# A nanobody against Bacillaceae glutaredoxin

Target, a glutaredoxin from Bacillaceae: MRQNEVLVYTSDNCEQSQNVMQLLNQWDVPFQEKNISKHPPYLKELQADKVYATPVTYVRDERILGYQKGKLERLIGRS

Starting binder, a nanobody (VHH) of 113 residues: EVQLVESGGGVVQPGGSLRLSCVASRIDFEEYNMAWYRQTPGNQRDWLATITSSGNILYADSVKGRFTVSRDNAKNTVYLQMNSLRPEDTALYYCRDNTEGYWGQGTLVTVSS

Here is the predicted structure of the unmutated complex.
């Protein structure tokens, strides 16, 4: 059972998507990436959850829209 | 169940280059983010570079411009090309599956002055 699993939906040429992934790597946090530019059905997954933009990060039944460093740090980060 | 085996470490002079390889024993290799880390004695492992399942590439500031990560999904292999090596790059280098968090055994790189 994978506790604290982190899932990030991303798109190509998106600075905020890169910023989220950069922080997760700096914090040594494993994550699954779902790139909507490379696999369009991932966009349908987001739309089913009423999310219409990337990045969005899912962790412990929370979702974080966009690059929100403070919220990412509070919910995921190493502190 | 998942095994990651690094190779290519060795002794090199400052300014030199090395290419590290990591072979993964898994069927769906292309679906995983693969990363390189390094560790010096008494310190935590430091993240260096990641190549994601979608081909996005990310580097730590300390190695950007000197190290290049790449992958060959047909060979279940991720690479780290290290150029312009410095004595402070001396470390045990680890391959990691940064989707599920599995670690390799490490390969030693020594940059001797």
């Amino acid at each position: 059972m994978r506790q604290n699993e982190v899932l990030v939906y991303t798109s190509d040429n998106c600075e905020q998507s890169q910023n989220v992934m950069q922080l997760l790597n700096q914090w040594d946090v494993p994550f699954q990436e779902k790139n909507i530019s490379k696999h369009p059905p991932y966009l349908k997954e987001l739309q089913a959850d009423k999310v219409y933009a990337t990045p969005v990060t899912y962790v412990r039944d929370e979702r974080i829209l966009g690059y929100q460093k403070g919220k990412l740090e509070r919910l995921i980060g190493r502190s | 169940e998942v095994q990651l085996v690094e190779s290519g470490g060795g002794v090199v002079q400052p300014g030199g280059s090395l290419r590290l390889s990591c072979v993964a024993s898994r069927i769906d290799f292309e679906e995983y983010n693969m990363a390189w880390y390094r560790q010096t004695p008494g310190n935590q492992r430091d993240w260096l570079a990641t190549i994601t399942s979608s081909g996005n590439i990310l580097y730590a500031d300390s190695v950007k411009g000197r190290f290049t990560v790449s992958r060959d999904n047909a060979k279940n292999t991720v690479y780290l090309q290290m150029n312009s090596l410095r004595p402070e790059d001396t470390a045990l280098y680890y391959c990691r599956d940064n989707t599920e968090g599995y670690w390799g055994q490490g390969t030693l790189v020594t940059v001797s002055s």

Residues are numbered sequentially along each chain, without an antibody numbering scheme. All structures and outcomes here are computed predictions, and none has been confirmed by experiment.

The site spans a target helix carrying Q18, M21, Q22, N25 and Q26, a loop from D28 to F31, and a strand carrying Q32, E33 and N35, with K38 just beyond. It is mostly polar, with M21 and F31 offering some hydrophobic surface.

In the starting binder, framework W47 lies against the helix. CDR2 reaches the helix through T50, N56, L58 and Y59, and the strand through T52, S54 and N56. The target loop meets N33 of CDR1 and R96, N98 and T99 of CDR3. Each variant adds one binder mutation to the template, meaning the best design so far, and is compared with it.

## CDR2 beside the target helix

The predicted binding call for L58→Y is a loss. Binder L58 rests against target M21 and Q22. Tyrosine keeps M21, trades Q22 for Q18 and reaches target E33 with a hydrogen bond. Binder Y37 and N56 also gain contacts, but S54 loses its backbone bond to target E33 and its hold on N35. The new contacts apparently do not make up for disturbing S54 on the strand, and L58 stays.

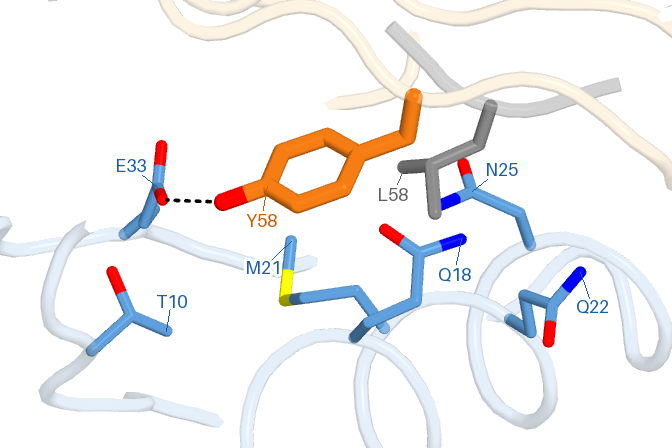
Close-up of L58→Y with target Q18, M21, Q22 and E33, showing the old side chain in gray, the new one in orange and target residues in blue. These views use one predicted model apiece and draw its polar contacts as dashes; some don't hold up in repeat predictions, and the text doesn't count them.

The binder with I57→Y is predicted to be a hit comparable to the template. Isoleucine and tyrosine both only graze target Q18. Nearby, binder N56 loses its packing against target M21, as does L58 against Q22, at no evident cost. The ring seems to find nothing useful to do at this edge of the interface, and the template keeps I57.

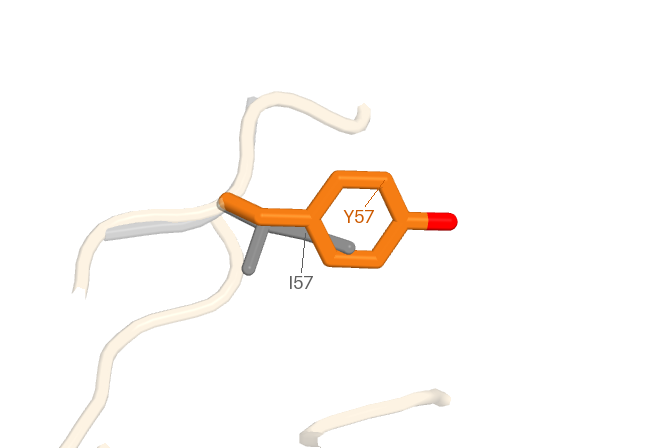
Close-up of I57→Y, with no target residue near enough to be drawn.

## Around target N25, D28 and F31

If R96→F is tested, it is expected to come out behind the template. In CDR3, R96 donates a hydrogen bond to the backbone of target D28, whereas phenylalanine can only lean against that residue. Binder Y37 and N98 pick up contacts, while S54 loses its backbone bond to target E33 and N56 and L58 lose packing on the helix. A nonpolar ring is probably a poor substitute for a charged donor beside an acidic residue. R96 stays.

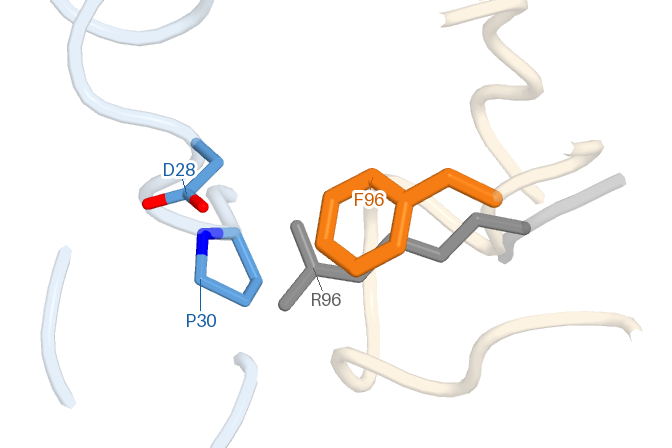
Close-up of R96→F beside target D28 and P30.

The modelled complex bearing N33→Y is likely much looser than that of the template. Binder N33, in CDR1, sits against target F31 and hydrogen bonds to its backbone. The variant cannot be placed reliably on the target, so its contacts are unknown. A plausible reading is that tyrosine is too large to approach the backbone as a short amide does, and the mutation is dropped.

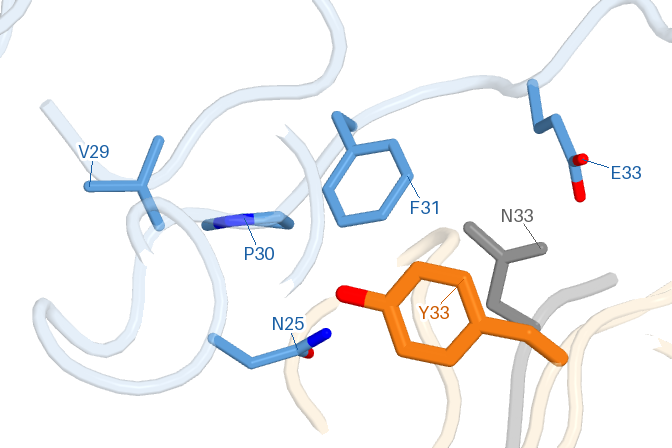
Close-up of binder N33→Y with target N25, P30, F31 and E33.

Consider T50→L, which is predicted to worsen binding greatly. At the start of CDR2, T50 both touches target N25 and hydrogen bonds to it. With leucine, no dependable binding arrangement emerges. Leucine removes the hydroxyl and adds bulk against a polar side chain, and either change could be responsible. The template keeps T50.

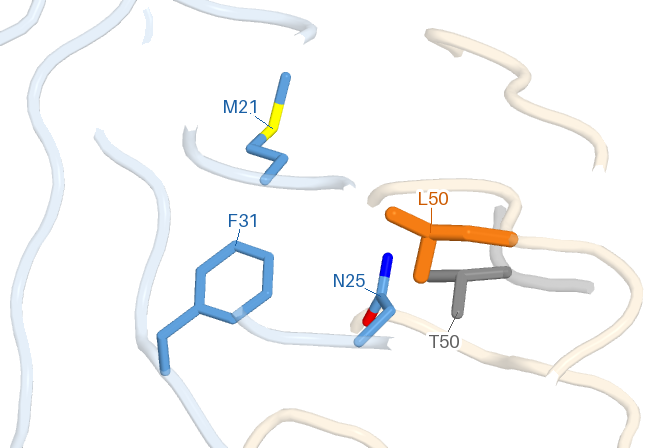
Close-up of T50→L with target M21, N25 and F31.

Under the N98→K variant, interaction with the target is expected to be strongly disfavoured. Binder N98, in CDR3, hydrogen bonds to target N25 and pairs backbone to backbone with F31. How the lysine variant would sit is uncertain. Its backbone could in principle make the same pairing, which suggests that the trouble lies in putting a long, charged side chain in place of a neutral amide. It is not carried forward.

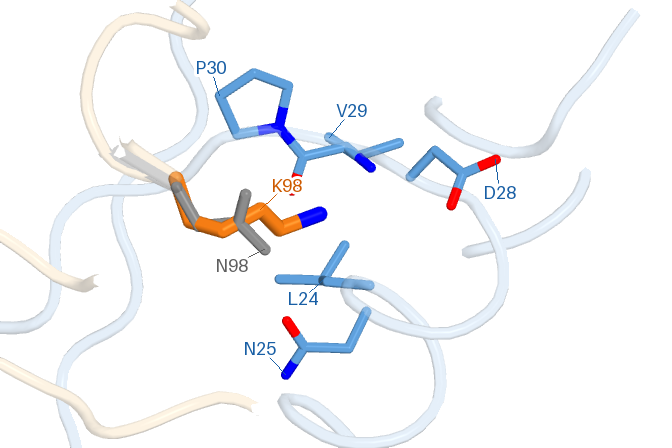
Close-up of N98→K with target L24, N25, D28, V29 and P30.

## CDR2 between target Q18 and E33

For I57→L, the computed binding call is a gain. Leucine, like isoleucine, only brushes target Q18, so the contact changes lie elsewhere: binder S53 gains a hydrogen bond to target E33, and L58 comes away from target Q22. Moving the side chain's branch point farther from the backbone may let CDR2 settle better against the strand, though this is an inference. The variant with L57 becomes the template.

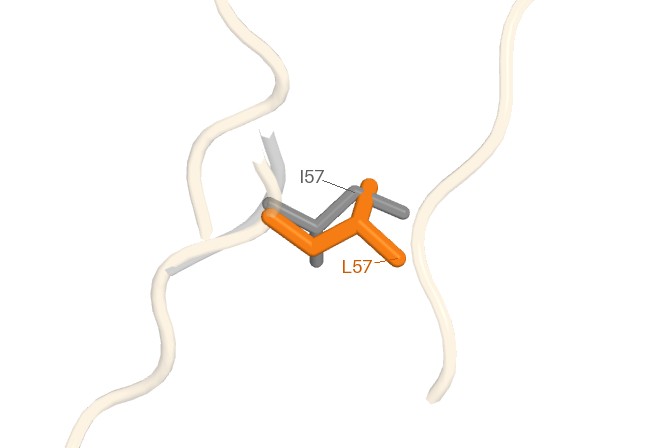
Close-up of I57→L, where no target residue lies close enough to appear.

The binder with S53→R is a far weaker predicted hit than the template. S53 supplies the newly formed hydrogen bond to target E33. Arginine might look like a natural partner for glutamate, yet the variant finds no convincing position on the target. This turn of CDR2 probably needs a short side chain more than a complementary charge, and S53 stays.

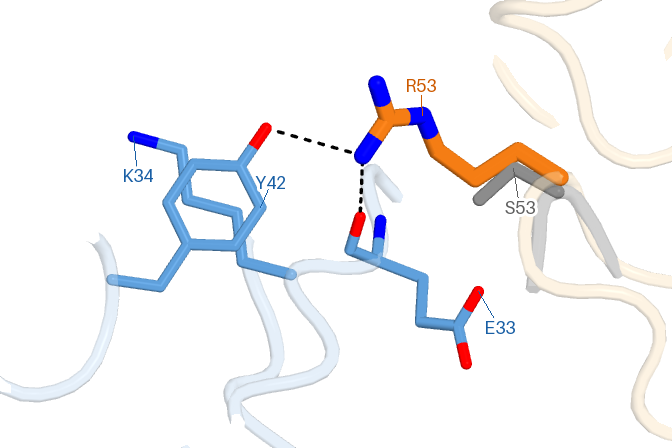
Close-up of S53→R with target E33, K34 and Y42.

Put to the test, L57→W is expected to finish far behind the template. Leucine's glancing contact with target Q18 gives way to a tryptophan with no consistent partner. Binder N56 gains a bond to target D12 and R96 packs against D28, but the bonds from S53 and the S54 backbone to target E33 disappear, along with that from S54 to N35. The large ring seems to unsettle the loop's grip on the strand, so L57 remains.

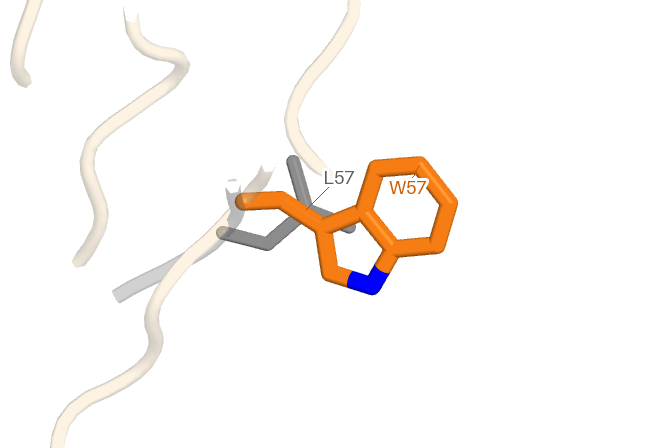
Close-up of L57→W, with no target residue within drawing range.

With T52→E, the predicted complex is likely far looser than with the template. Binder T52 lies against target E33 and hydrogen bonds to it. The glutamate variant has no trustworthy bound structure. It would bring a longer, negatively charged side chain next to the target's carboxylate, so repulsion and crowding are both reasonable explanations. The template is unchanged.

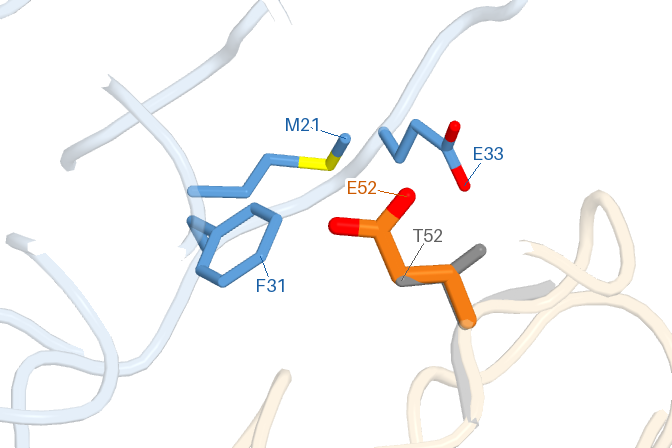
Close-up of T52→E, laid onto the earlier design's pose, with target M21, F31 and E33.

## The backbone of target F31

Consider N33→H, which tends in the prediction to worsen binding sharply. Histidine is smaller than tyrosine and can donate or accept a hydrogen bond, but the binder's placement is again unresolved. Both rings tried at binder position 33 fare badly, which suggests that the bond to the target F31 backbone depends on the size and geometry of asparagine. N33 stays.

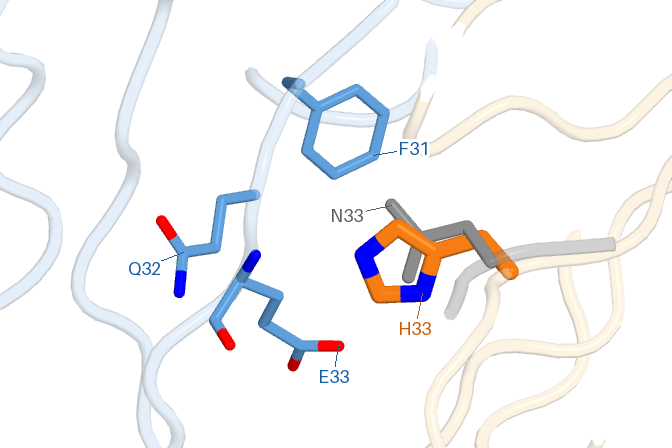
Close-up of binder N33→H with target F31, Q32 and E33.

Under T99→Y, the modelled interaction is heavily disfavoured. In the template, CDR3 residue T99 contacts target F31 and Q32 and hydrogen bonds to the F31 backbone. Tyrosine keeps the packing but loses the bond. Although binder Y37 now touches target D28, S53 loses its bond to target E33, and S54 its bonds to N35 and K38. The threonine hydroxyl, held close to the main chain, may help set the alignment of the whole interface. T99 is retained.

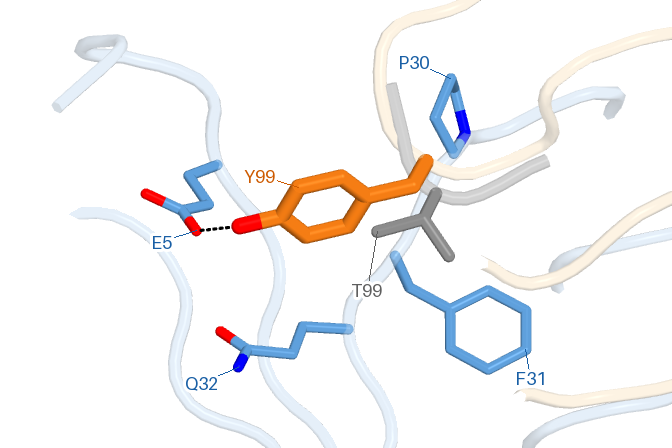
Close-up of T99→Y with target E5, P30, F31 and Q32.

## The CDR2 turn and its flanks

The predicted call for T52→S is a gain in binding. Serine keeps the hydrogen bond to target E33 and gives up threonine's packing against it, while binder S53 adds a backbone bond to the same glutamate. Removing a methyl group probably lets the turn close more snugly around the carboxylate. This reading also fits the poor result with the larger, acidic glutamate at position 52. S52 joins L57 in the template.

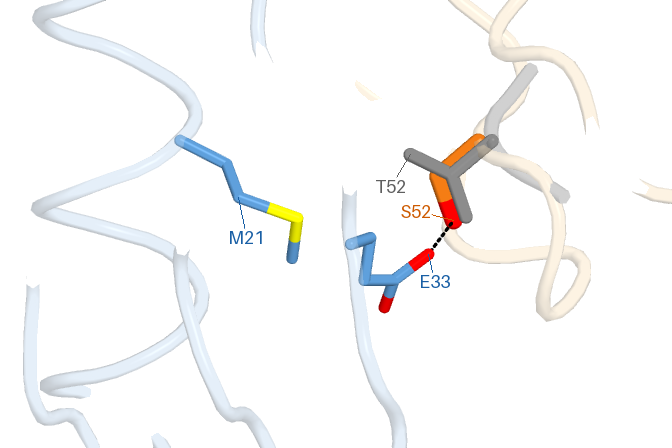
Close-up of T52→S with target M21 and E33.

The binder with L57→Y is computed to be a weaker hit than the template. Both residues merely skim target Q18, and nothing changes elsewhere, so the contacts do not explain the result. It does agree with the earlier variants, in which tyrosine matches isoleucine and leucine beats isoleucine. L57 stays.

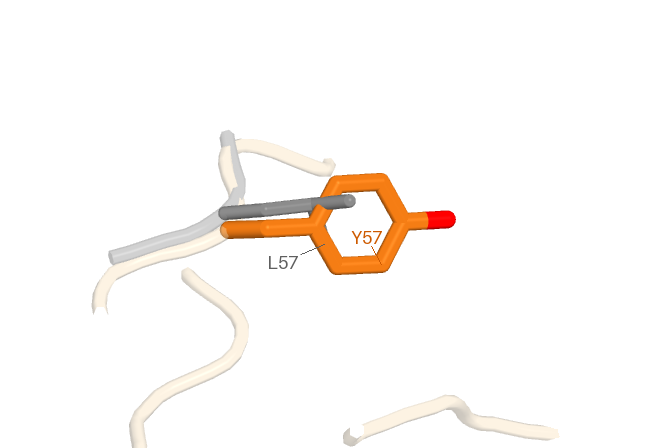
Close-up of L57→Y, with no target residue near enough to show.

If N56→G is tested, the prediction is that it comes out about level with the template. Here binder N56 hydrogen bonds to target Q18 and E33 and rests against M21, while glycine retains only a faint contact with Q18. Those side-chain contacts may be worth little, or glycine's backbone freedom in the turn may offset their loss. With no clear advantage to the mutation, N56 remains.

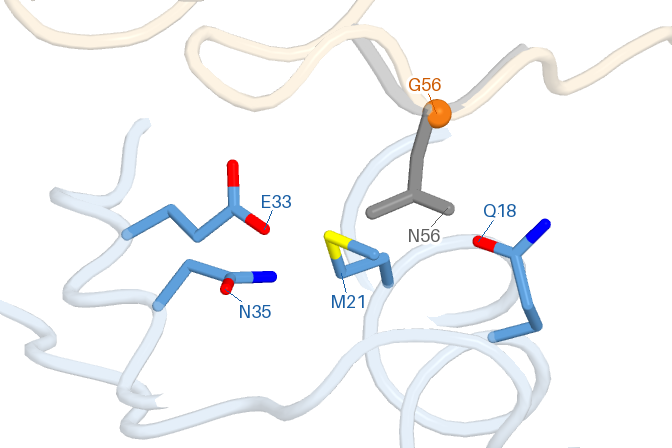
Close-up of N56→G with target Q18, M21, E33 and N35.

## CDR3 and the target loop

The complex bearing R96→N is predicted to be much looser than that of the template. Binder R96 reaches the backbone of target D28, and with asparagine the binder has no well-defined place on the target. Asparagine can donate hydrogen bonds, but it is short and uncharged. Taken with the phenylalanine variant, this suggests that the position needs a donor with long reach, perhaps helped by positive charge. R96 is kept.

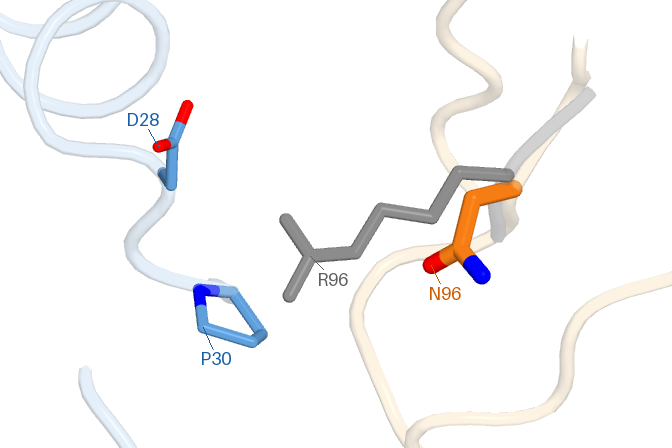
Close-up of R96→N, laid onto the earlier design's pose, with target D28 and P30.

Consider N98→Q, which is predicted to improve binding. Glutamine makes the same hydrogen bond to target N25 and the same backbone pairing with F31 as asparagine, so the contacts alone do not account for the gain. Its extra methylene may let the amide meet N25 at a better angle. Since lysine is also longer and fares badly, length seems to help only with the neutral amide preserved. Q98 is carried forward.

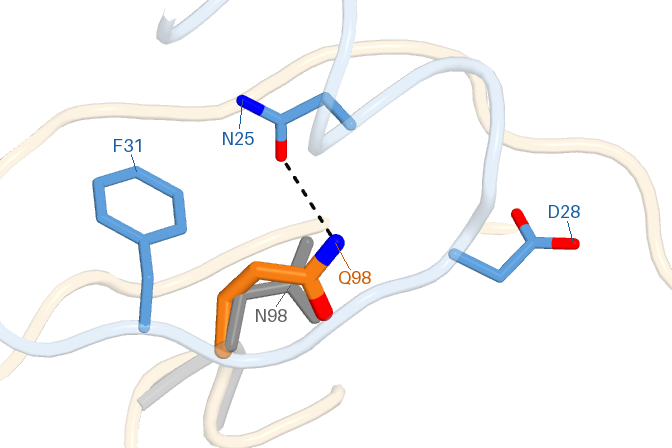
Close-up of N98→Q with target N25, D28 and F31.

## The interface as a whole

The best design combines I57→L, T52→S and N98→Q, all conservative mutations. It is predicted to bind far better than the starting nanobody, and its interface is modelled with confidence.

Final sequence: EVQLVESGGGVVQPGGSLRLSCVASRIDFEEYNMAWYRQTPGNQRDWLATISSSGNLLYADSVKGRFTVSRDNAKNTVYLQMNSLRPEDTALYYCRDQTEGYWGQGTLVTVSS

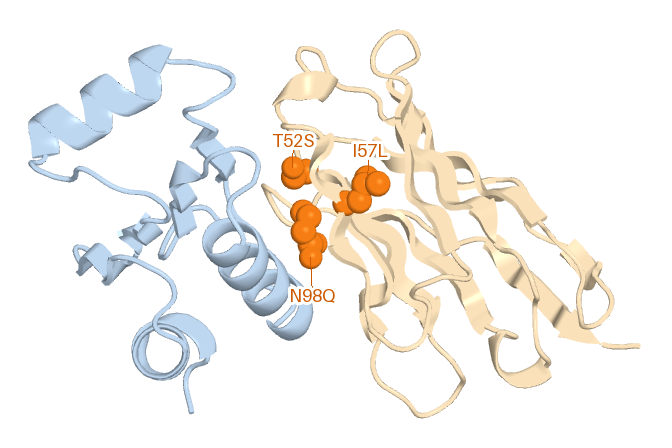
The whole final complex, with the target in pale blue, the binder in pale orange and the side chains changed by I57→L, T52→S and N98→Q as orange spheres.

The predictions favour a binder that meets this target with closely fitted hydrogen bonds. On the strand side, they favour small hydroxyl side chains in CDR2: S52, S53 and S54 surround target E33, and S54 also reaches N35 and K38. Target N25 is best served, among the residues tried, by threonine at binder position 50 and a neutral amide at 98, preferably glutamine. Along the target loop, the compact polar binder residues N33 and T99 bond to the F31 backbone, and the long R96 reaches the D28 backbone.

Near the helix, leucine is preferred at binder position 58 for packing against target M21 and Q22, and also at 57, where its influence appears indirect. Binder N56 can give way to glycine with little predicted change. Binder Y37, W47 and Y59 also contact the target in the final model but, like S54, are never varied, so their preferences are unknown.

The predictions argue against aromatic rings at binder positions 33, 57, 58, 96 and 99, long charged side chains at 52, 53 and 98, leucine at 50 and a short side chain at 96. They favour small adjustments of shape that keep the existing polar groups and leave CDR2 seated around target E33.